# A helical minibinder on an ArsR-type target

The surface that the binder covers on its target, an HTH arsR-type domain-containing protein, is mostly helical, with loops at its borders. Leucine, isoleucine, valine and phenylalanine side chains form a hydrophobic stretch, flanked by acidic residues and lysines. All structures and outcomes here come from computation, and none from an experiment.

Target sequence: MIDFDQIDKTIHEKARLSIMTLLASRGEWSFQEMKAELGMSDGNLITHLRTLTAAEFVKEDRDESGNRPRTTYKLTAAGKKAFKNYIDLLESIVKSIKPDA

Starting sequence of the 79-residue binder: IKEEDLNRALSDIKEFKEGLKAAQENGNSQAEIKRLYKLLLKIMDEFFSILGKYQAMSDEEREQNLKQLGIEAAAEAAQ

In silico complex, binder last:
């Protein structure tokens, strides 16, 4: 009944879960805003963002129209769905352990 | 596995879902966003602990644990 392979390994990582929570709670974040909030090194944050972008869960948007180029990140529709499914799956697994859950 | 631990994990998950929805609808403060991702990390730790105990059990132990959870649920409802 419980299939642990259904847990999305791209999402099931503490740093990436934190990043996805930021993006889900507020639509757009700059690289520096996320770094400051999460207390991550540049290299660590870049690696996780690249992983999420390669999975198509996160989209990078570069705006060069102002005084300084801005790069922001947001969840894609697939990322929003994958994150919701991850949370629902955790809940479902815990409920399956309870009697009559 | 204790019913208390399962109930706490489910309560924390519910709180996270409600908090995330509120943040999306009403805007977000840095303090509330921080609370939300820390809550999710807590949920992960709770989930990992519960899952680790479950996976370590034999089928017989899981059946006994399920019966014990039923006893605990009935006792709690009677309070």
């Amino acid at each position: 009944m419980i299939d642990f392979d259904q847990i999305d390994k791209t999402i099931h990582e503490k740093a990436r879960l934190s990043i996805m929570t930021l993006l889900a709670s507020r639509g757009e974040w700059s690289f520096q805003e996320m770094k400051a909030e999460l207390g991550m090194s540049d290299g660590n944050l870049i690696t996780h963002l690249r992983t999420l972008t390669a999975a198509e869960f996160v989209k990078e948007d570069r705006d060069e129209s102002g005084n300084r180029p801005r790069t922001t990140y947001k969840l894609t529709a697939a990322g929003k769905k994958a994150f919701k499914n991850y949370i629902d799956l955790l809940e479902s697994i815990v409920k399956s352990i309870k009697p009559d859950a | 596995i204790k019913e208390e631990d399962l109930n706490r994990a489910l309560s924390d998950i519910k709180e996270f879902k409600e908090g995330l929805k509120a943040a999306q609808e009403n805007g977000n403060s840095q303090a509330e966003i921080k609370r939300l991702y820390k809550l999710l990390l807590k949920i992960m730790d709770e989930f990992f602990s519960i899952l680790g105990k479950y996976q370590a059990m034999s089928d017989e132990e899981r059946e006994q644990n399920l019966k014990q959870l039923g006893i605990e649920a009935a006792a709690e409802a009677a309070q």

The binder's first two helices supply most of the interface. Each trial makes one swap in the best design so far and is compared with it, beginning with the starting design. A swap is carried forward only where this is stated.

## Around the target's Ile87 and Phe4

Trial 1. Does swapping the binder's leucine 40 to tyrosine favour or disfavour binding?

Result: It is predicted to disfavour binding. Leu40, in the second helix, rests against the target's Leu17, Phe83 and Ile87. Tyrosine keeps Leu17 but trades the others for Ser18 and Thr21, hydrogen bonding to the Ser18 backbone. The binder shifts, gaining contacts with the target's tail while losing hydrogen bonds to Ala24 and Lys98. The ring probably fits poorly in the space leucine occupies.

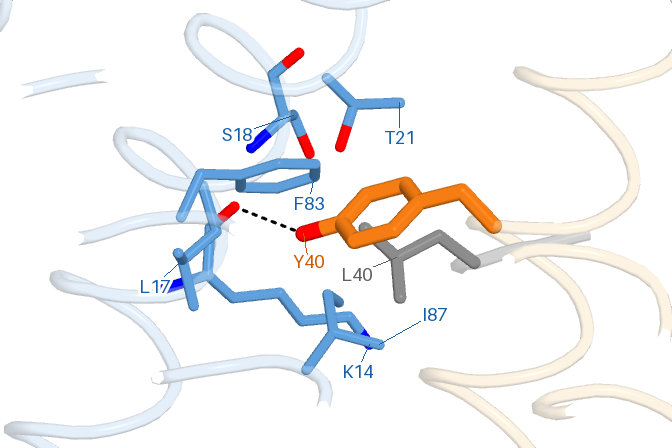
Leucine 40 to tyrosine, with the old side chain in gray, the new in orange, and target residues including Leu17, Ser18, Phe83 and Ile87 in blue. Each close-up shows one of several predicted models, with close polar atoms joined by dashes; the text goes by what most predictions agree on, which may be fewer bonds.

Trial 2. What is the predicted effect on binding of swapping the binder's glutamine 55 to histidine?

Result: None. Gln55 lies late in the second helix, against the target's Phe4. Histidine meets the same residue, and its ring brings no evident advantage.

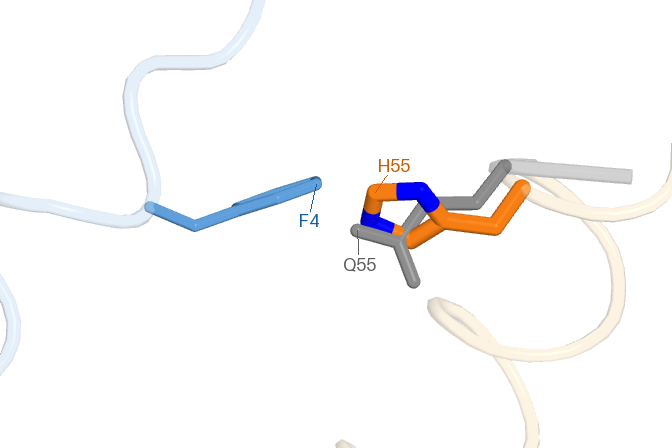
Glutamine 55 to histidine, beside the target's Phe4.

Trial 3. Does swapping the binder's lysine 17 to arginine make the complex less stable?

Result: No, modelled stability is about the same. Either side chain reaches from the first helix to touch the target's Ile87 and form salt bridges with Asp88 and Glu91. The shared positive charge seems to suit this acidic spot. A new contact between binder Ala9 and target Val94 makes little difference.

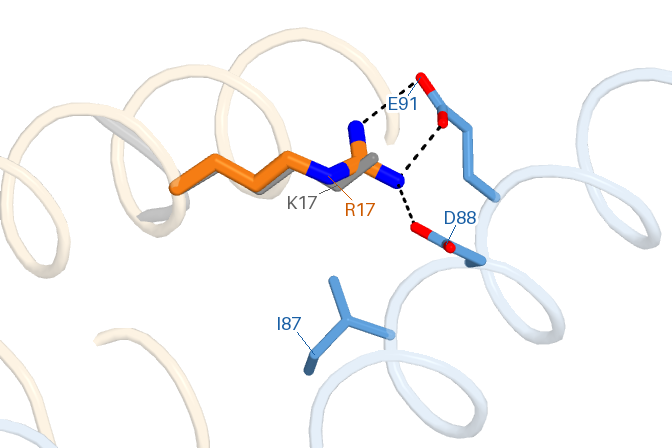
Lysine 17 to arginine, with the target's Ile87, Asp88 and Glu91.

Trial 4. Is binding favoured or disfavoured by swapping the binder's isoleucine 13 to arginine?

Result: Neither, in the prediction. Ile13, in the first helix, leans on the target's Glu91. Arginine adds salt bridges to Asp88 and Glu91 and a hydrogen bond to the Ile87 backbone. Among other adjustments, the binder's Lys17 loses its bridge to Glu91, so the new charge may largely take over work already being done.

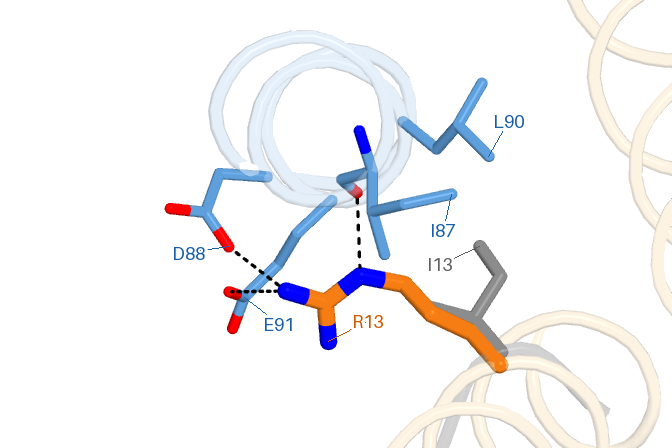
Isoleucine 13 to arginine, with the target's Ile87, Asp88, Leu90 and Glu91.

Trial 5. What change in predicted binding follows from swapping the binder's glutamine 55 to methionine?

Result: None. Methionine lies against the target's Phe4 just as glutamine does. A nonpolar side chain is a reasonable partner for an aromatic ring, but here it reaches nothing new.

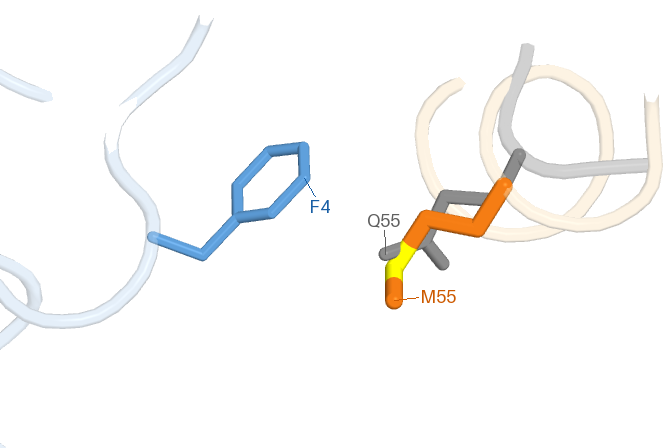
Glutamine 55 to methionine, next to the target's Phe4.

Trial 6. Does swapping the binder's leucine 51 to alanine weaken the association?

Result: No, the association is predicted to become more stable. This second-helix position touches the target's Phe4 before and after the swap, and the binder's Phe47 now reaches Phe4 too. Trimming the side chain may give the aromatic rings room to meet. Ala51 is carried forward in the best design so far.

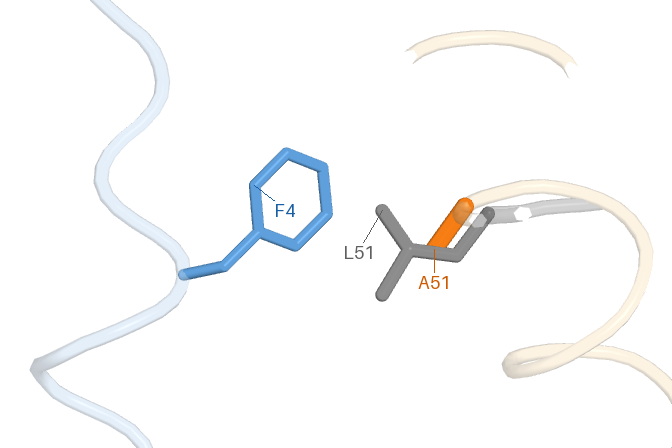
Leucine 51 to alanine, with the target's Phe4.

## Along the binder's second helix

Trial 7. Does swapping the binder's methionine 44 to alanine help or hinder binding?

Result: It is predicted to do neither. Met44 stretches across the target's His12, Glu13, Lys14 and Leu17, whereas alanine only grazes Leu17. The contacts do not explain why so much packing can go at no clear cost.

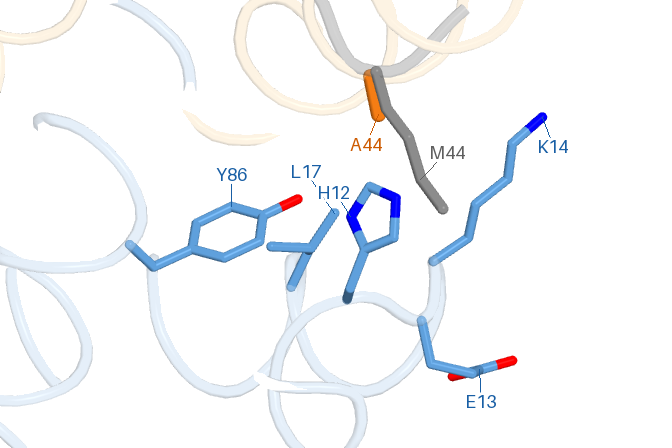
Methionine 44 to alanine, with target residues including His12, Glu13, Lys14 and Leu17.

Trial 8. What consequence for binding is expected from swapping the binder's isoleucine 33 to leucine?

Result: None. Ile33 touches the target's Ser25 and Trp29, and leucine retains only Trp29. A salt bridge from binder Lys34 to target Glu37 also disappears. Either hydrophobic isomer appears to be an adequate neighbour for the tryptophan.

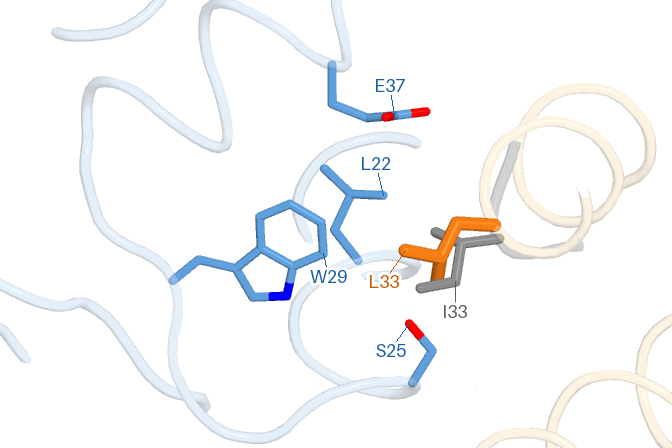
Isoleucine 33 to leucine, with the target's Leu22, Ser25, Trp29 and Glu37.

Trial 9. Is the complex less stable after swapping the binder's phenylalanine 47 to tyrosine?

Result: No, computed stability hardly changes. Phe47 sits among the target's Phe4, Ile7, Leu90, Ile93 and Val94. Tyrosine keeps most of this hydrophobic cluster, adds His12 and hydrogen bonds to the Phe4 backbone. It gives up Val94, however, and binder Tyr54 leaves target Ile97, so gains and losses may cancel.

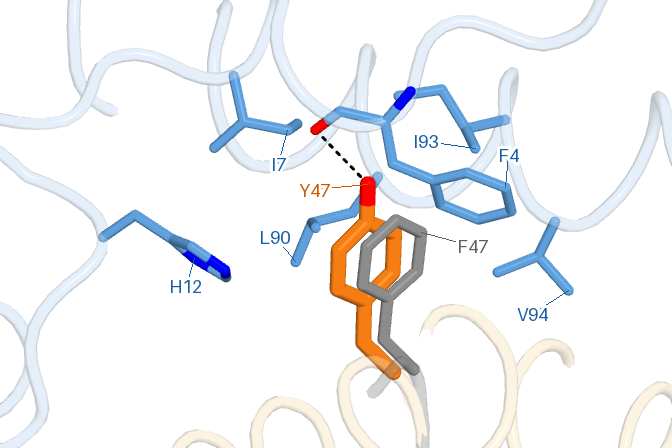
Phenylalanine 47 to tyrosine, among the target's Phe4, Ile7, His12, Leu90, Ile93 and Val94.

Trial 10. Does swapping the binder's leucine 41 to valine favour or disfavour binding?

Result: Neither, as modelled. Leu41 rests against the target's Lys14, and the shorter valine still reaches it. Leucine's extra length seems unnecessary here.

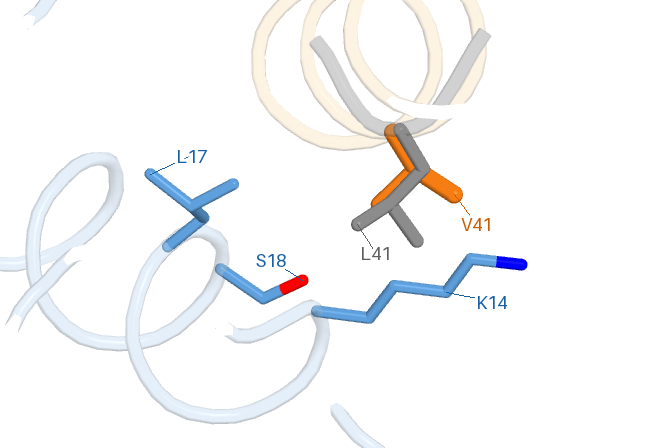
Leucine 41 to valine, with the target's Lys14, Leu17 and Ser18.

Trial 11. Which word describes the predicted effect on binding of swapping the binder's leucine 40 to phenylalanine?

Result: Decline. Like tyrosine, phenylalanine keeps the target's Leu17 and picks up Thr21 but loses Phe83 and Ile87. The binder's Tyr37 also loses its contact with target Thr21 and its hydrogen bonds to target Glu37. Since both aromatic swaps fare worse, the bulky ring is a likelier cause than tyrosine's hydroxyl.

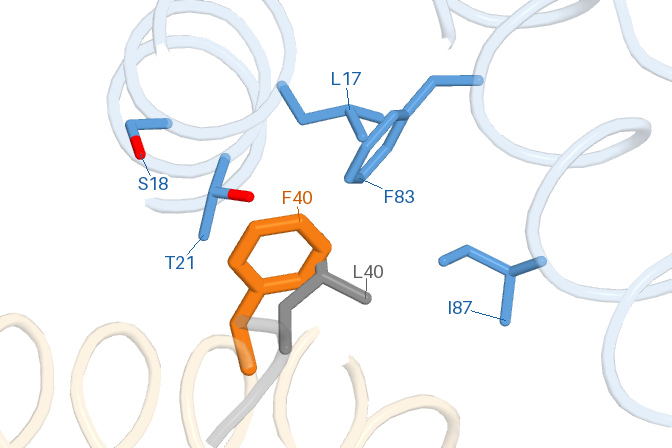
Leucine 40 to phenylalanine, with the target's Leu17, Ser18, Thr21, Phe83 and Ile87.

## Beside the target's Lys14 and Glu91

Trial 12. Does swapping the binder's aspartate 45 to glutamate destabilise the association?

Result: No, predicted stability stays much the same. Both acids form a salt bridge from the second helix to the target's Lys14, whose flexible side chain can presumably accommodate either length.

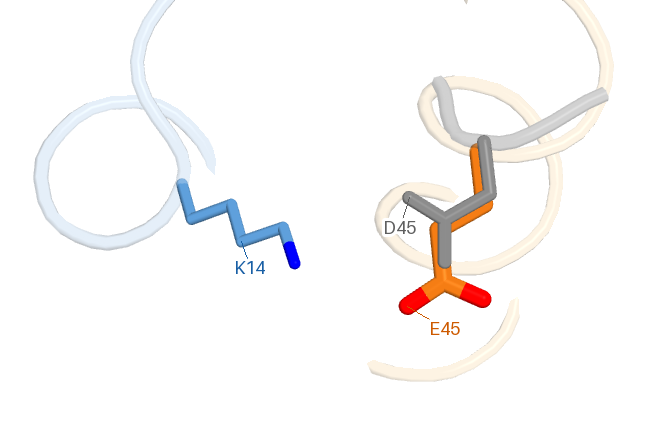
Aspartate 45 to glutamate, beside the target's Lys14.

Trial 13. Is swapping the binder's isoleucine 13 to asparagine favourable or unfavourable for binding?

Result: It is predicted to be strongly unfavourable. Isoleucine lies against the target's Glu91, but the asparagine variant cannot be placed reliably on the target, so its contacts offer no explanation. One possibility is that asparagine, short, polar and a poor helix former, unsettles the first helix in a way that the long, helix-friendly arginine does not.

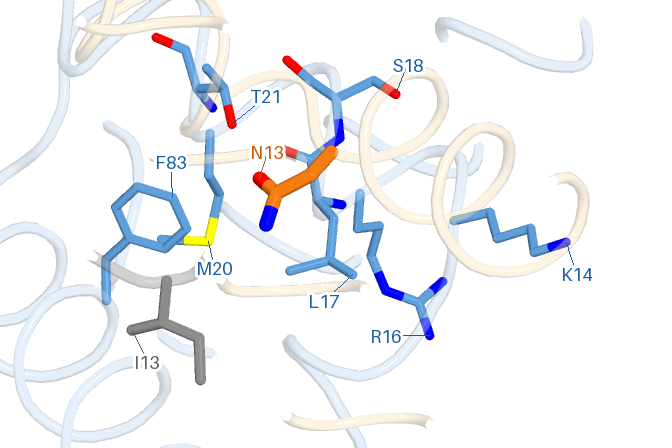
Isoleucine 13 to asparagine, overlaid on the earlier design's pose, with target residues including Lys14, Leu17, Thr21 and Phe83.

Trial 14. What effect does swapping the binder's leucine 41 to threonine have on computed binding?

Result: None. Threonine maintains the contact with the target's Lys14, as valine does. Lysine offers both a hydrocarbon stem and a charged tip, which may be why nonpolar and polar neighbours are both tolerated.

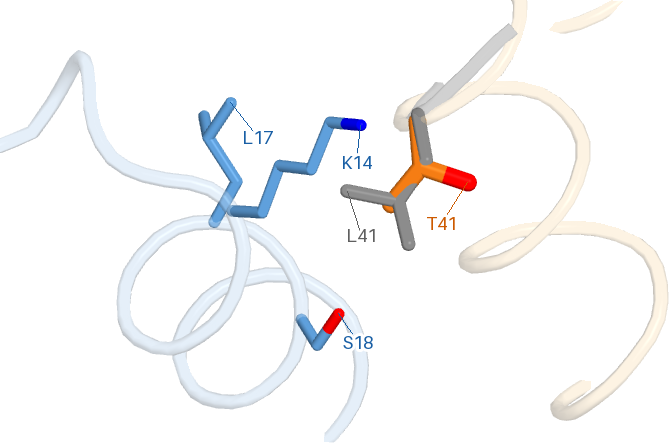
Leucine 41 to threonine, with the target's Lys14, Leu17 and Ser18.

Trial 15. Does swapping the binder's isoleucine 13 to tyrosine make the association less stable?

Result: Yes, it is predicted to become less stable. Tyrosine keeps the contact with the target's Glu91, extends to Ile87 and Leu90, and hydrogen bonds to Glu91 and the Ile87 backbone. Yet the binder's Leu10, Phe16 and Lys17 lose their respective links to target Lys95, Phe83 and Glu91. Despite some gains elsewhere, the rigid ring may cost its first-helix neighbours more than it contributes.

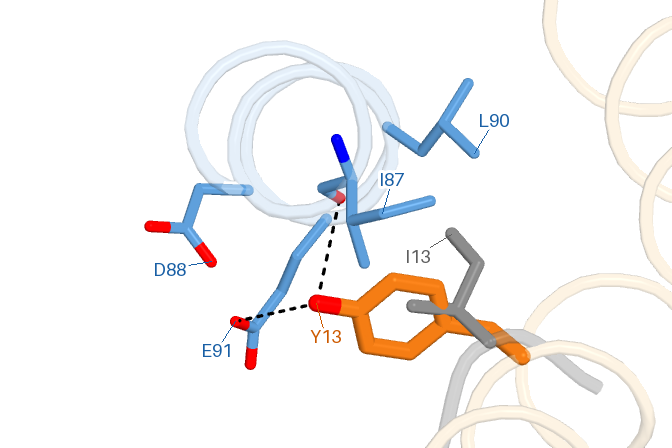
Isoleucine 13 to tyrosine, with the target's Ile87, Asp88, Leu90 and Glu91.

## At the target's loops

Trial 16. With Ala51 now in place, does swapping the binder's glutamine 55 to methionine favour or disfavour binding?

Result: Again, it is predicted to do neither. Both side chains meet the target's Phe4, while binder Phe48 slips away from target His12. A smaller neighbour at position 51 apparently creates no preference for methionine.

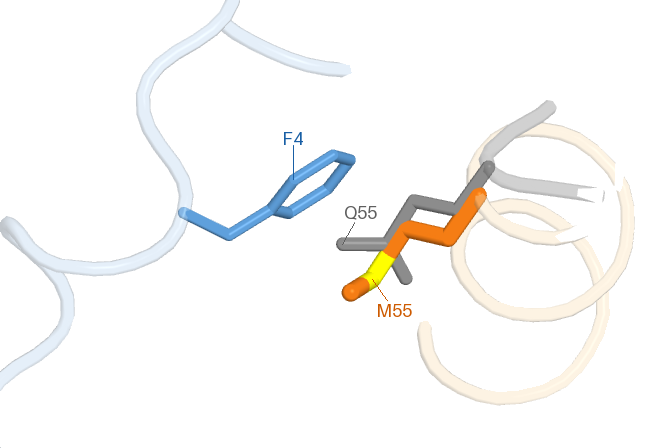
Glutamine 55 to methionine, shown with the target's Phe4.

Trial 17. What change in modelled binding comes from swapping the binder's glutamine 30 to methionine?

Result: None. Gln30, early in the second helix, only brushes the target's Glu37. Methionine settles against Trp29 and Glu37, but the binder's Lys34 loses its salt bridge to that glutamate. The added packing may simply offset the lost charge pair.

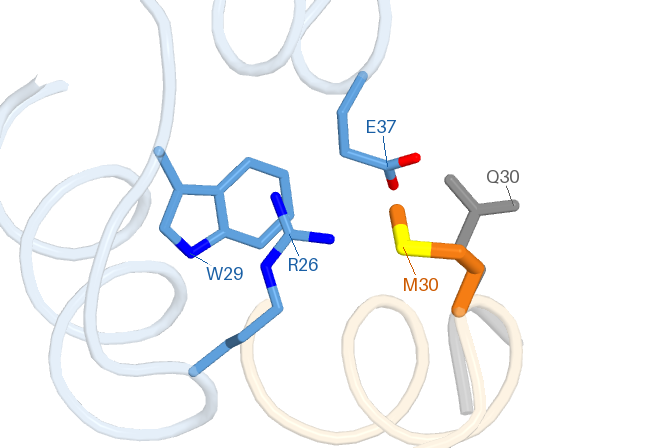
Glutamine 30 to methionine, with the target's Arg26, Trp29 and Glu37.

Trial 18. Does the complex lose stability on swapping the binder's phenylalanine 48 to aspartate?

Result: No, it is predicted to gain stability. Phe48, in the second helix, leans on the target's His12, whereas aspartate forms a hydrogen bond with it. Binder Ile13 also gains contact with target Leu90. Histidine's polar ring may be better served by a small hydrogen bond acceptor than by a large nonpolar group. Asp48 joins Ala51 in the best design so far.

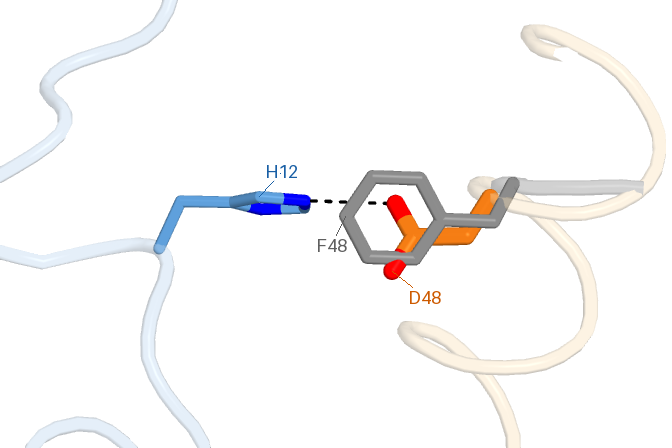
Phenylalanine 48 to aspartate, beside the target's His12.

Trial 19. Does swapping the binder's glutamate 3 to leucine favour or disfavour binding?

Result: It is predicted to favour binding. Glu3, near the start of the first helix, scarcely reaches the target's Lys98 despite their opposite charges. Leucine lies against that lysine, probably along its hydrocarbon stem, and such packing may be worth more than a loose charge attraction. Leu3 is carried forward.

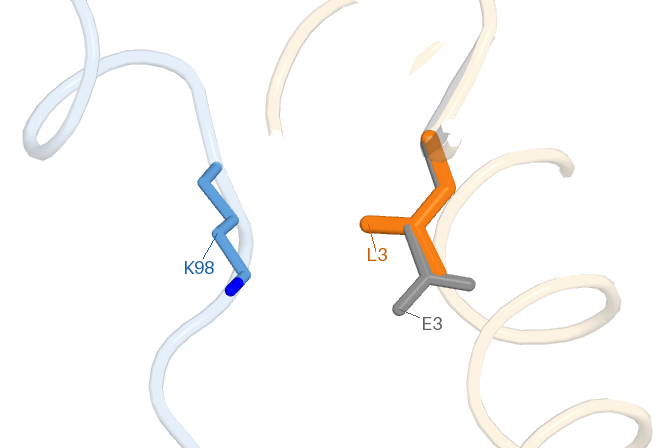
Glutamate 3 to leucine, beside the target's Lys98.

## The whole interface

The best design overall combines leucine 51 to alanine, phenylalanine 48 to aspartate and glutamate 3 to leucine. Its predicted binding is far better than that of the starting design, and its interface is modelled with confidence.

Final sequence: IKLEDLNRALSDIKEFKEGLKAAQENGNSQAEIKRLYKLLLKIMDEFDSIAGKYQAMSDEEREQNLKQLGIEAAAEAAQ

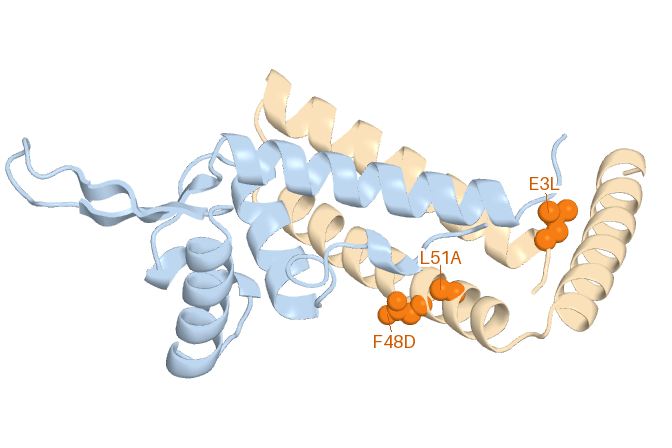
The final complex, with the target in pale blue, the binder in pale orange and the side chains that differ from the start as orange spheres.

What does this target want from a binder? The predictions favour a closely fitted hydrophobic core with polar partners around it. The binder's Phe16 and Leu40 cover the target's Phe83 and Ile87, while binder Leu6, Leu10 and Phe47 gather around target Val94. Binder Tyr37 hydrogen bonds to target Glu37. A positive side chain at binder position 17 pairs with target Asp88 and Glu91, and an acid at binder position 45 pairs with target Lys14.

At the target's loops, the predictions favour a small residue at binder position 51 beside Phe4, a hydrogen bond acceptor at 48 facing His12, and a nonpolar side chain at 3 against Lys98. Binder positions 17, 30, 33, 41, 44, 45, 47 and 55 tolerate the swaps tried without clear gain. Positions 13 and 40 are more selective: the predictions favour isoleucine or arginine at 13 and leucine at 40, and weigh against aromatic rings at 40, tyrosine at 13 and, most of all, asparagine at 13.